# Reshaping a minibinder against a DNA repair methyltransferase

Our starting design was a 69-residue minibinder, modeled against the methylated-DNA--protein-cysteine methyltransferase of Proteiniborus.

Target sequence: MSNDKKIYYESMETDIGHLWIGFTSKGLARLEFSIRKDQFAVELKKSYDDIIEYSGTASDYKKQISLYFEKKLKSFNLPLDLVGTPFQLSVWQELIKIPYGEVRTYKDIAIAVGKAKGFRAVGMANNRNPVSIVVPCHRVIGSSKELVGYGGGIEAKVKLLKLEGLNIIEKERNGNKLYYVS

Starting binder: MPPPLSPKDYRSPLFKEFLKLKEEEYFKKRRDKFGAKFDEDDDDELDKEPKVTTDDYFEYKKEQKKKKQ

Co-folded model of the target and the binder:
């Protein structure tokens, strides 16, 4: 853990907002949006001792993420440094298997990890995903195909799924917007 | 320094086996300490599992390689 106490960070603007990128000597460890710089720094301090602003040439992480938003990259090939419980990592492993432009339900993931009753726990693990987009938590939806439970906001989830070519249906119920994969 | 892990590594069957081993080690210790008085599939129990790292998996891969040789 001592050589993992240092994290470099950088940022970029995207169609879903300001994106924060954190990487260690082992790879990409954080990818977050809908968060202020000071909030991101607080989150990093929970796990890392040295938080260093990256000022070098454009990293491979930033380059691949840019290509994804330009619809020029459908599969990421970059180092990852994921830390979590065995259950969290089993969920994140199943997320990584979901192809670009496809979705799965929380129930599908629960069955795949061998915890058929654990779809609420799957939702929690999905929400705690440290590396959004590259570990594609946005590709998991409710059993009725409703978009639910996204830490970066439902609107961001809609934008990501539309970027990947999915058709999203908007409905209103009692003044609230609901979104479904058709 | 161990080689970095890619998404391909994280979705591999070997990584899945590693995670199962670590989860079984945790629940075995829980059973030895508390007996069969808790639900291993309970959401709260899953949150209590200890975290694992890239280094933990690298050590597991080294052990599996030795067993094959």
């Amino acid at each position: 853990m001592s050589n993992d106490k240092k994290i470099y960070y950088e940022s970029m603007e995207t169609d879903i907002g300001h994106l924060w990128i954190g990487f260690t000597s082992k790879g990409l460890a954080r990818l977050e949006f809908s968060i202020r710089k000071d909030q991101f720094a607080v989150e990093l301090k929970k796990s890392y001792d040295d938080i260093i602003e990256y000022s070098g040439t454009a990293s491979d992480y930033k380059k691949q993420i840019s290509l994804y938003f330009e619809k020029k990259l459908k599969s990421f090939n970059l180092p990852l440094d994921l830390v979590g419980t065995p259950f969290q990592l089993s969920v994140w492993q199943e997320l990584i298997k979901i192809p670009y432009g496809e979705v799965r339900t929380y129930k599908d993931i629960a069955i795949a990890v061998g915890k058929a009753k654990g779809f609420r726990a799957v939702g929690m693990a999905n929400n705690r995903n440290p590396v959004s987009i590259v570990v594609p938590c946005h590709r998991v939806i409710g059993s009725s195909k409703e978009l639910v439970g996204y830490g970066g906001g439902i609107e961001a989830k809609v934008k990501l799924l539309k970027l990947e070519g999915l058709n999203i249906i908007e409905k209103e119920r009692n003044g609230n917007k609901l979104y479904y994969v058709s | 320094m161990p080689p970095p892990l890619s998404p391909k590594d994280y979705r591999s069957p070997l990584f899945k086996e590693f995670l199962k081993l670590k989860e079984e080690e945790y629940f075995k210790k829980r059973r030895d300490k508390f007996g069969a008085k808790f639900d291993e599939d309970d959401d709260d129990e899953l949150d209590k599992e200890p975290k694992v790292t890239t280094d933990d998996y690298f050590e597991y891969k080294k052990e599996q390689k030795k067993k094959k040789q």

The binder lay across the target as short helices joined by loops. Its first helix and the preceding loop met the target around Leu80, while its second helix rested on Pro86 and Leu89. Its acidic middle faced the target's Lys115 and Arg128, and a later loop ran along Val83 and Gly84.

All structures and outcomes here were computed, and none was tested experimentally.

## 1. M1I/S6N/F15A/K16P

When M1I/S6N/F15A/K16P was modeled, the complex was strongly destabilized relative to the start. The binder's Phe15 had packed on the target's Leu89, but alanine hardly reached the surface. Pro16 gave up lysine's hydrogen bond to the target's Ala112 backbone. The binder shifted, its Leu5 and Pro7 leaving the target's Leu80, though no single swap could be blamed.

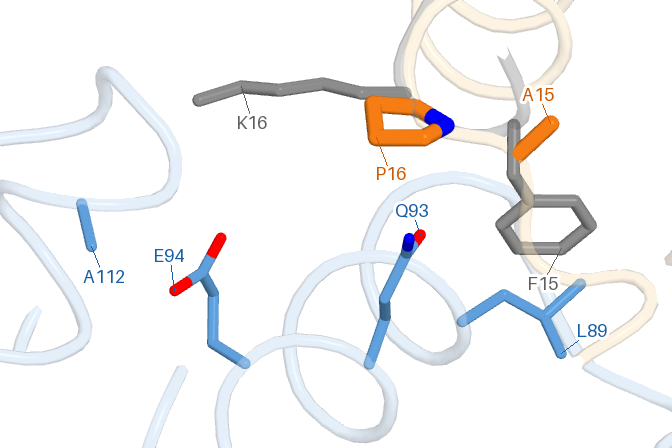
K16P and F15A near target Leu89, Gln93, Glu94 and Ala112, with old side chains gray, new ones orange and target residues blue. These views use one predicted model apiece and draw its polar contacts as dashes; the text goes by what most predictions agree on, which may be fewer bonds.

## 2. E40L

With E40L, engagement was predicted to be preserved, and the start remained the best design so far. Glutamate and leucine both only grazed the target's Lys115. The neighboring binder Asp41 lost its salt bridge to that lysine, apparently at little cost.

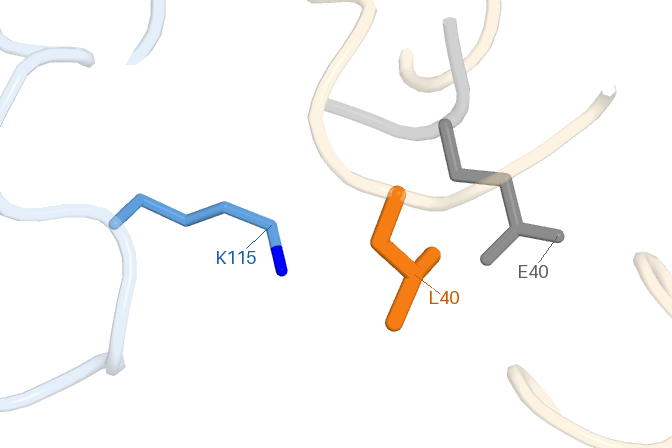
E40L beside target Lys115.

## 3. D43L

As a result of D43L, predicted affinity was gained, making this the best design so far. Aspartate had rested on the target's Ala121. Leucine instead packed against Lys115 and Gly118, and the binder's Leu46 also reached that lysine. A nonpolar side chain probably suited this spot because, unlike a carboxylate, it sheds water cheaply.

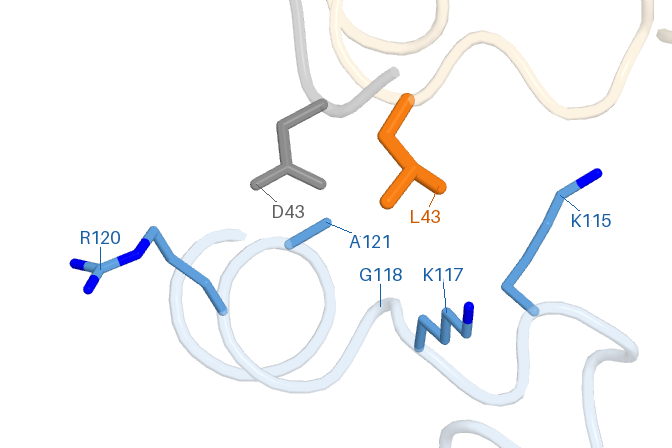
D43L among target Lys115, Gly118 and Ala121.

## 4. L5S/Y10H/R11E/D55E

Modeling L5S/Y10H/R11E/D55E on the D43L design left the complex much less stable. The binder's Tyr10 had hydrogen-bonded to the backbone of target Leu80 and Leu82, whereas the shorter histidine kept the packing without those bonds. Glu11 lost contact with the target's Lys97, and Glu55 lost the salt bridge to its Lys26. Ser5 found new hydrogen bonds, evidently without compensating.

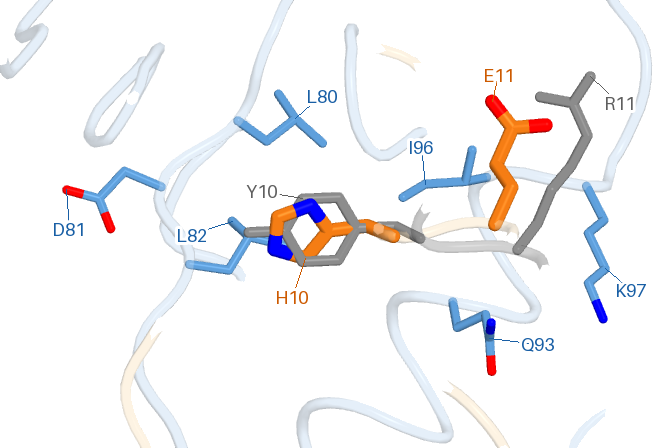
Y10H and R11E near target Leu80, Leu82, Ile96 and Lys97.

## 5. L5F

Once the binder took on L5F, its predicted engagement was severely impaired. Position 5 kept its backbone hydrogen bond to the target's Leu80, but the binder's Tyr10 lost its own bond there, and distant packing on target Pro86 and Lys26 loosened. The rigid ring may have disturbed the binder's seating, although the contacts did not fully explain so large a drop.

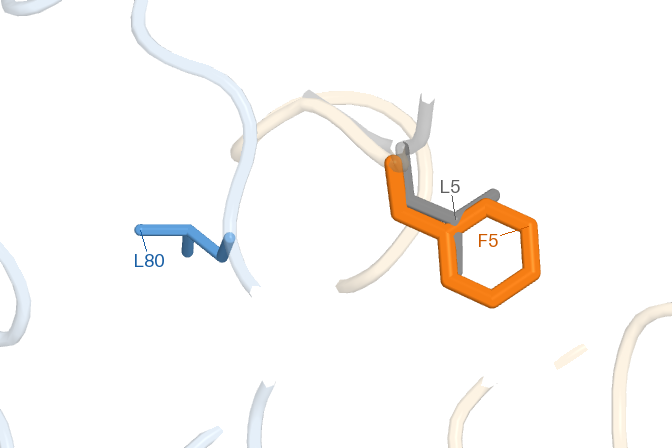
L5F beside target Leu80.

## 6. Y10E/F15S/K16V/E40Q

Y10E/F15S/K16V/E40Q brought a large loss of predicted affinity, and the binder could no longer be placed reliably. The swaps removed the rings that had packed on the target's Leu80, Leu82 and Leu89, along with the lysine paired with its Glu94. Stripping so much nonpolar surface was one plausible cause.

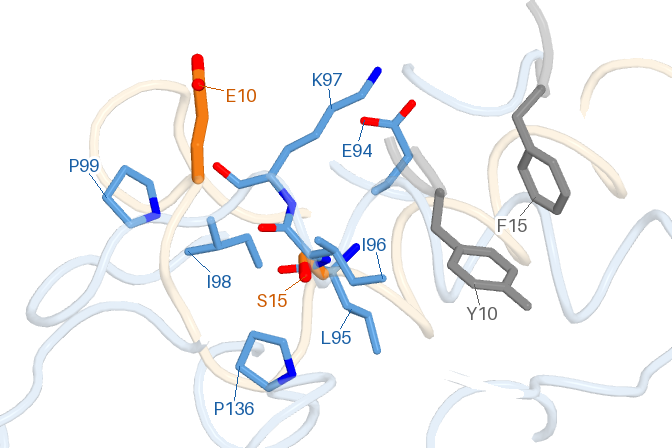
Y10E and F15S laid onto the earlier pose, near target Glu94, Ile96 and Lys97.

## 7. S6P/S12T/E49D

When S6P/S12T/E49D was modeled, the complex was greatly destabilized. The binder's Glu49 had packed on target Thr85 and Pro86 and hydrogen-bonded to the Phe87 backbone. Aspartate, one carbon shorter, reached only Thr85. Thr12 lost serine's backbone bond to the target's Gln93, and the binder moved, pulling its Leu5 and Pro7 off target Leu80.

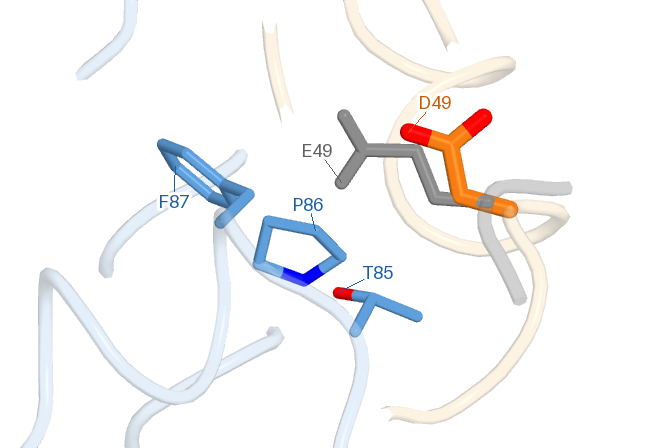
E49D beside target Thr85, Pro86 and Phe87.

## 8. L19K/E23L/K51L

With L19K/E23L/K51L, engagement was expected to be badly impaired, and no dependable binding position emerged. The binder's Leu19 had covered target Leu89 and Ser90, its Glu23 had paired with Lys115, and its Lys51 had lain along Val83 and Gly84. Putting a charge on a nonpolar patch while removing a salt bridge could have hurt twice.

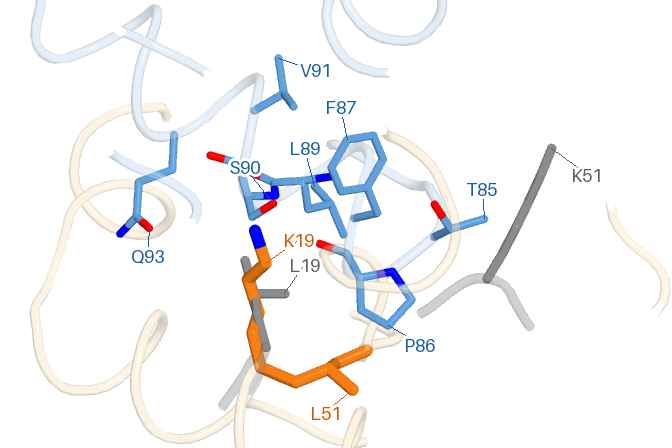
L19K and K51L laid onto the earlier pose, near target Pro86, Leu89 and Ser90.

## 9. E49Q

As a result of E49Q, predicted affinity was neither gained nor lost, so we stayed with the D43L design. Glutamine kept the packing on target Thr85 and Pro86 and the hydrogen bond to the Phe87 backbone. This suggested that the position needed a polar group with the right reach, and that charge was optional.

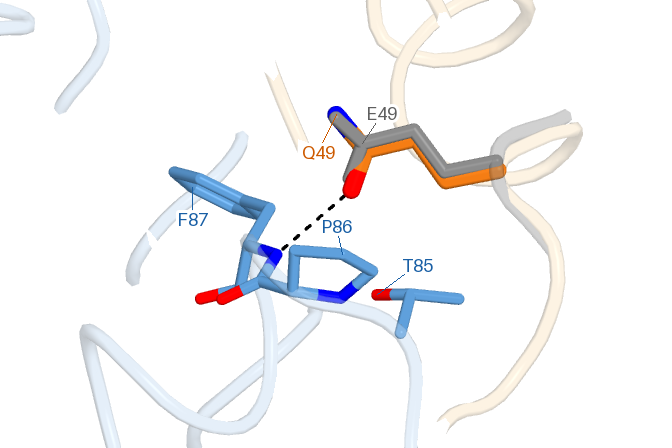
E49Q beside target Thr85, Pro86 and Phe87.

## 10. Y10W/S12Y/D47W/P50Y

The modeled complex was heavily destabilized by Y10W/S12Y/D47W/P50Y, and the binder's placement became uncertain. Tryptophan lacks the hydroxyl that the binder's Tyr10 had offered to the backbone of target Leu80 and Leu82. The other swaps put large rings where small residues had been, so crowding may also have contributed.

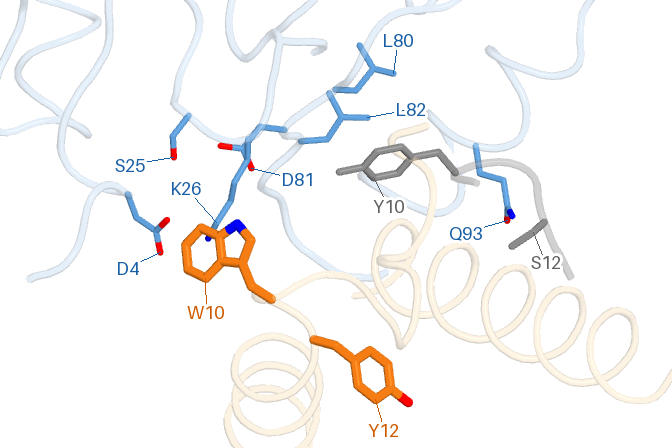
Y10W and S12Y laid onto the earlier pose, near target Leu80, Leu82 and Gln93.

## 11. K22M/E40Q/E49R

When the binder took on K22M/E40Q/E49R, predicted engagement fell sharply. Met22 packed on the target's Pro86 as lysine had, but Arg49 lost both Pro86 and the bond to the Phe87 backbone. Arginine's side chain cannot accept a hydrogen bond, which might explain that. The binder's positions 23, 40 and 46 also lost their contacts with target Lys115.

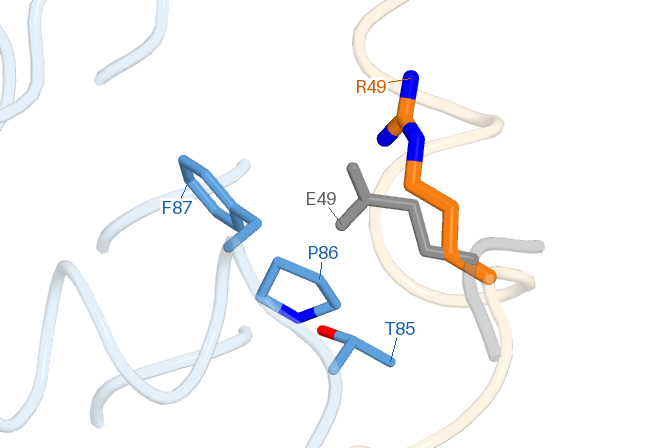
E49R beside target Thr85, Pro86 and Phe87.

## 12. L43P/E49Q/V52L

Through L43P/E49Q/V52L, predicted affinity was gained over the D43L design, and this became the best design so far. Pro43 packed on the target's Ala121 and Met124, another nonpolar fit. Leu52 kept valine's backbone bond to target Gly84 and extended its packing from Pro86 to Leu89. Since E49Q alone had been neutral, the gain probably came from one or both of its companions.

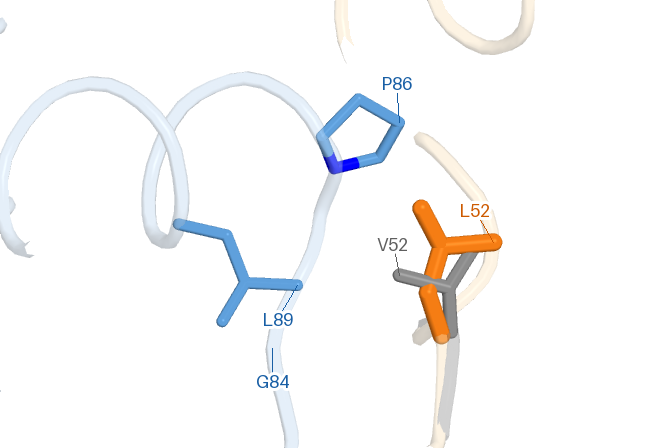
V52L against target Gly84, Pro86 and Leu89.

## 13. M1Y/L19K/P50L

When M1Y/L19K/P50L was modeled on that new design, the complex was severely destabilized, with no trustworthy placement. The binder's Met1 and Pro50 had made little or no contact, whereas its Leu19 had packed on target Leu89 and Ser90. Both designs carrying L19K had now lost their footing, which made the lysine a suspect, though it was never tested alone.

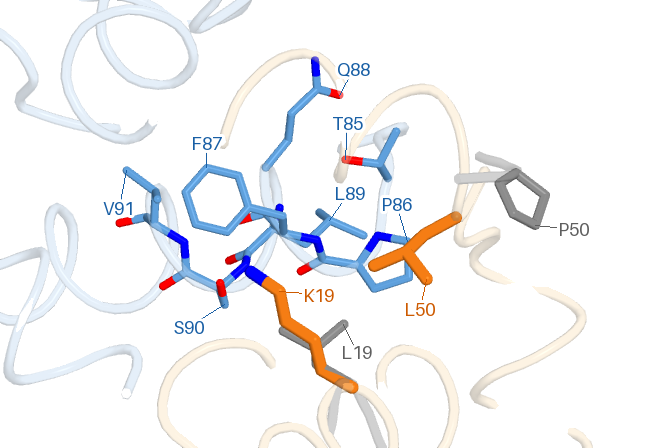
L19K and P50L laid onto the earlier pose, near target Pro86, Leu89 and Ser90.

## 14. K16R

With K16R, engagement was likely to be preserved, and lysine was retained. Arginine gave up the salt bridge to the target's Glu94 but escaped the nearby positive charge of Lys97. It also packed on target Gln93 and Val113 and hydrogen-bonded to the backbone of Ala112 and Val113. These changes seemed to cancel out.

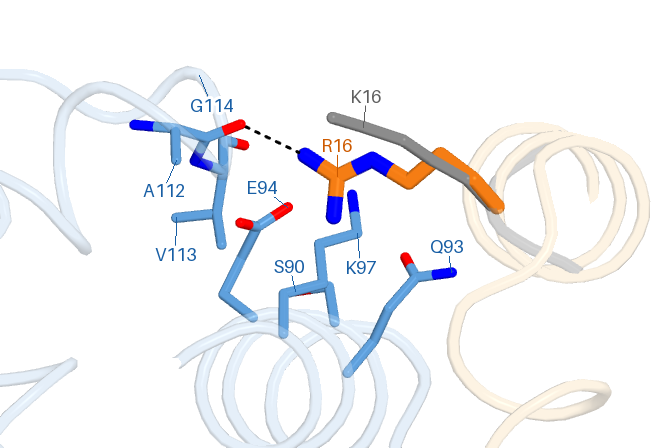
K16R among target Gln93, Glu94, Lys97, Ala112 and Val113.

## 15. P4V

P4V left predicted affinity about the same and was not carried forward. Valine packed on the target's Pro79, as proline had, and also reached its Lys26. Either small nonpolar residue appeared adequate here.

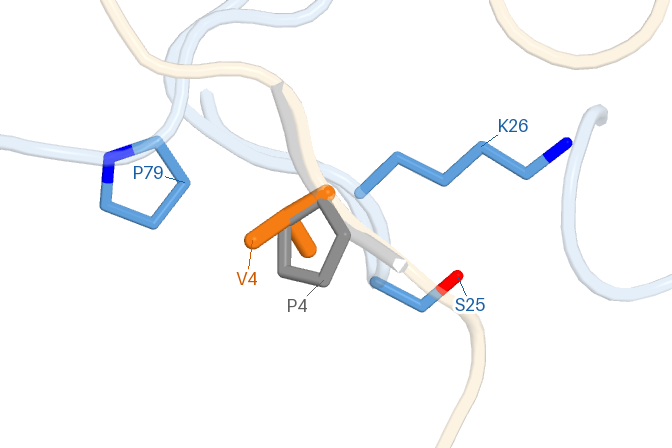
P4V beside target Lys26 and Pro79.

## 16. L5M/D47F/P50V/L52F

Modeling L5M/D47F/P50V/L52F destabilized the complex. Phe47 packed broadly around the target's Phe87 and Met124 but sacrificed aspartate's salt bridge to Arg128. Phe52 lost leucine's contact with target Leu89, while Met5 and Val50 behaved much like their predecessors. Broader packing at one site did not guarantee a better prediction overall.

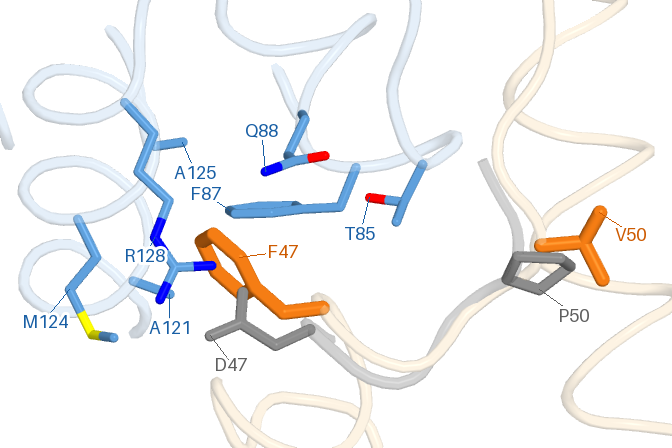
D47F and P50V near target Thr85, Phe87, Met124 and Arg128.

## 17. L19F/D41S/L46E

With L19F/D41S/L46E, the binder's expected engagement was greatly impaired. Glu46 gained a salt bridge to the target's Lys115, but Ser41 lost one, and the new charge sat against target Phe87, where leucine was probably more comfortable. Phe19 still touched the target's Leu89, while the binder's Phe15 came off it.

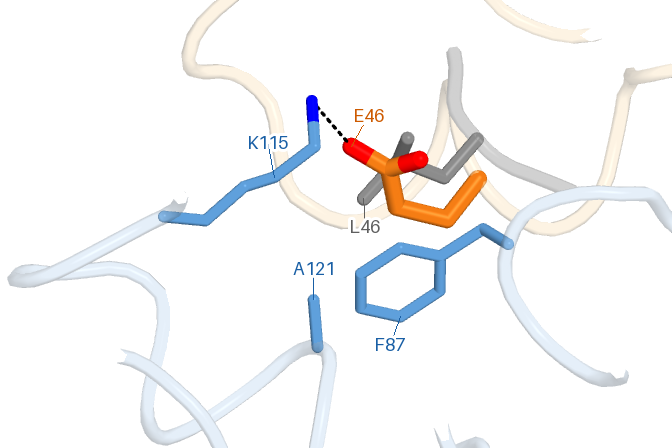
L46E near target Phe87, Lys115 and Ala121.

## 18. P7L/R11A/E23D/E40D

As a result of P7L/R11A/E23D/E40D, predicted affinity was gained, and these swaps were kept. Pro7 had packed only on the target's Leu80, but leucine reached into a hydrophobic cluster of Phe76, Leu78, Leu80, Ile96 and Val134. Ala11 left target Ile96, perhaps making room. Asp23 kept the salt bridge to target Lys115, and Asp40 formed another. Burying the leucine was an appealing explanation, but no design isolated it.

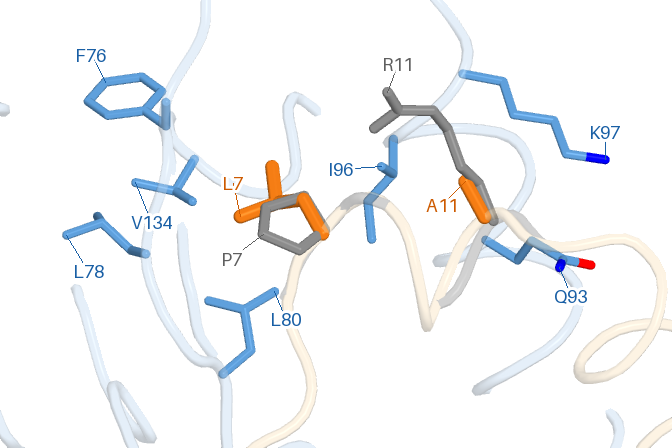
P7L and R11A near target Phe76, Leu78, Leu80, Ile96, Lys97 and Val134.

## What the target wanted

The best design overall carried P7L/R11A/E23D/E40D/L43P/E49Q/V52L. It was predicted to bind far better than the start, with a confidently modeled interface.

Final binder: MPPPLSLKDYASPLFKEFLKLKDEEYFKKRRDKFGAKFDDDDPDELDKQPKLTTDDYFEYKKEQKKKKQ

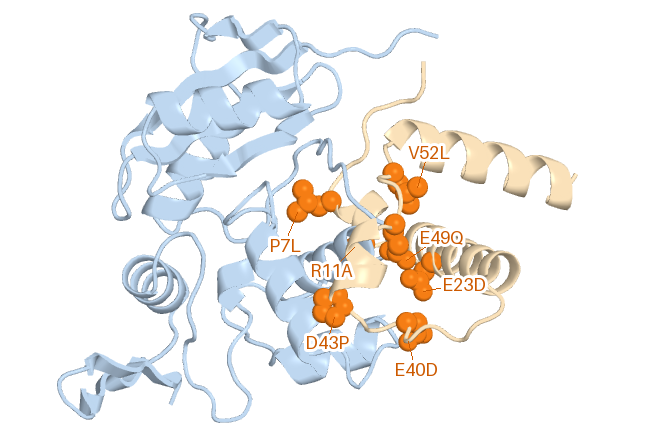
The final complex, with the target pale blue, the binder pale orange and side chains changed from the start as orange spheres.

The predictions favored nonpolar contacts in three places. Binder Leu7 filled the cluster around target Leu80, beside Tyr10 with its packing and hydrogen bonds. Binder Leu19 and Leu52 covered target Leu89 and Pro86. Binder Leu46 met target Phe87, and position 43 did better as leucine or proline than in the starting aspartate design.

Around these patches, the favored design set acids at binder positions 23 and 40 against target Lys115, at 47 against Arg128 and at 55 against Lys26. Binder position 16 accepted lysine or arginine, and 49 accepted glutamate or glutamine. Backbone bonds from binder Leu5 and Leu52 to target Leu80 and Gly84 helped anchor the loops.

The clearest thing to avoid was phenylalanine at binder position 5. More tentatively, because these swaps came in groups, the predictions argued against replacing the binder's Tyr10, shrinking its Phe15, charging positions 19 or 46, or putting aspartate or arginine at 49.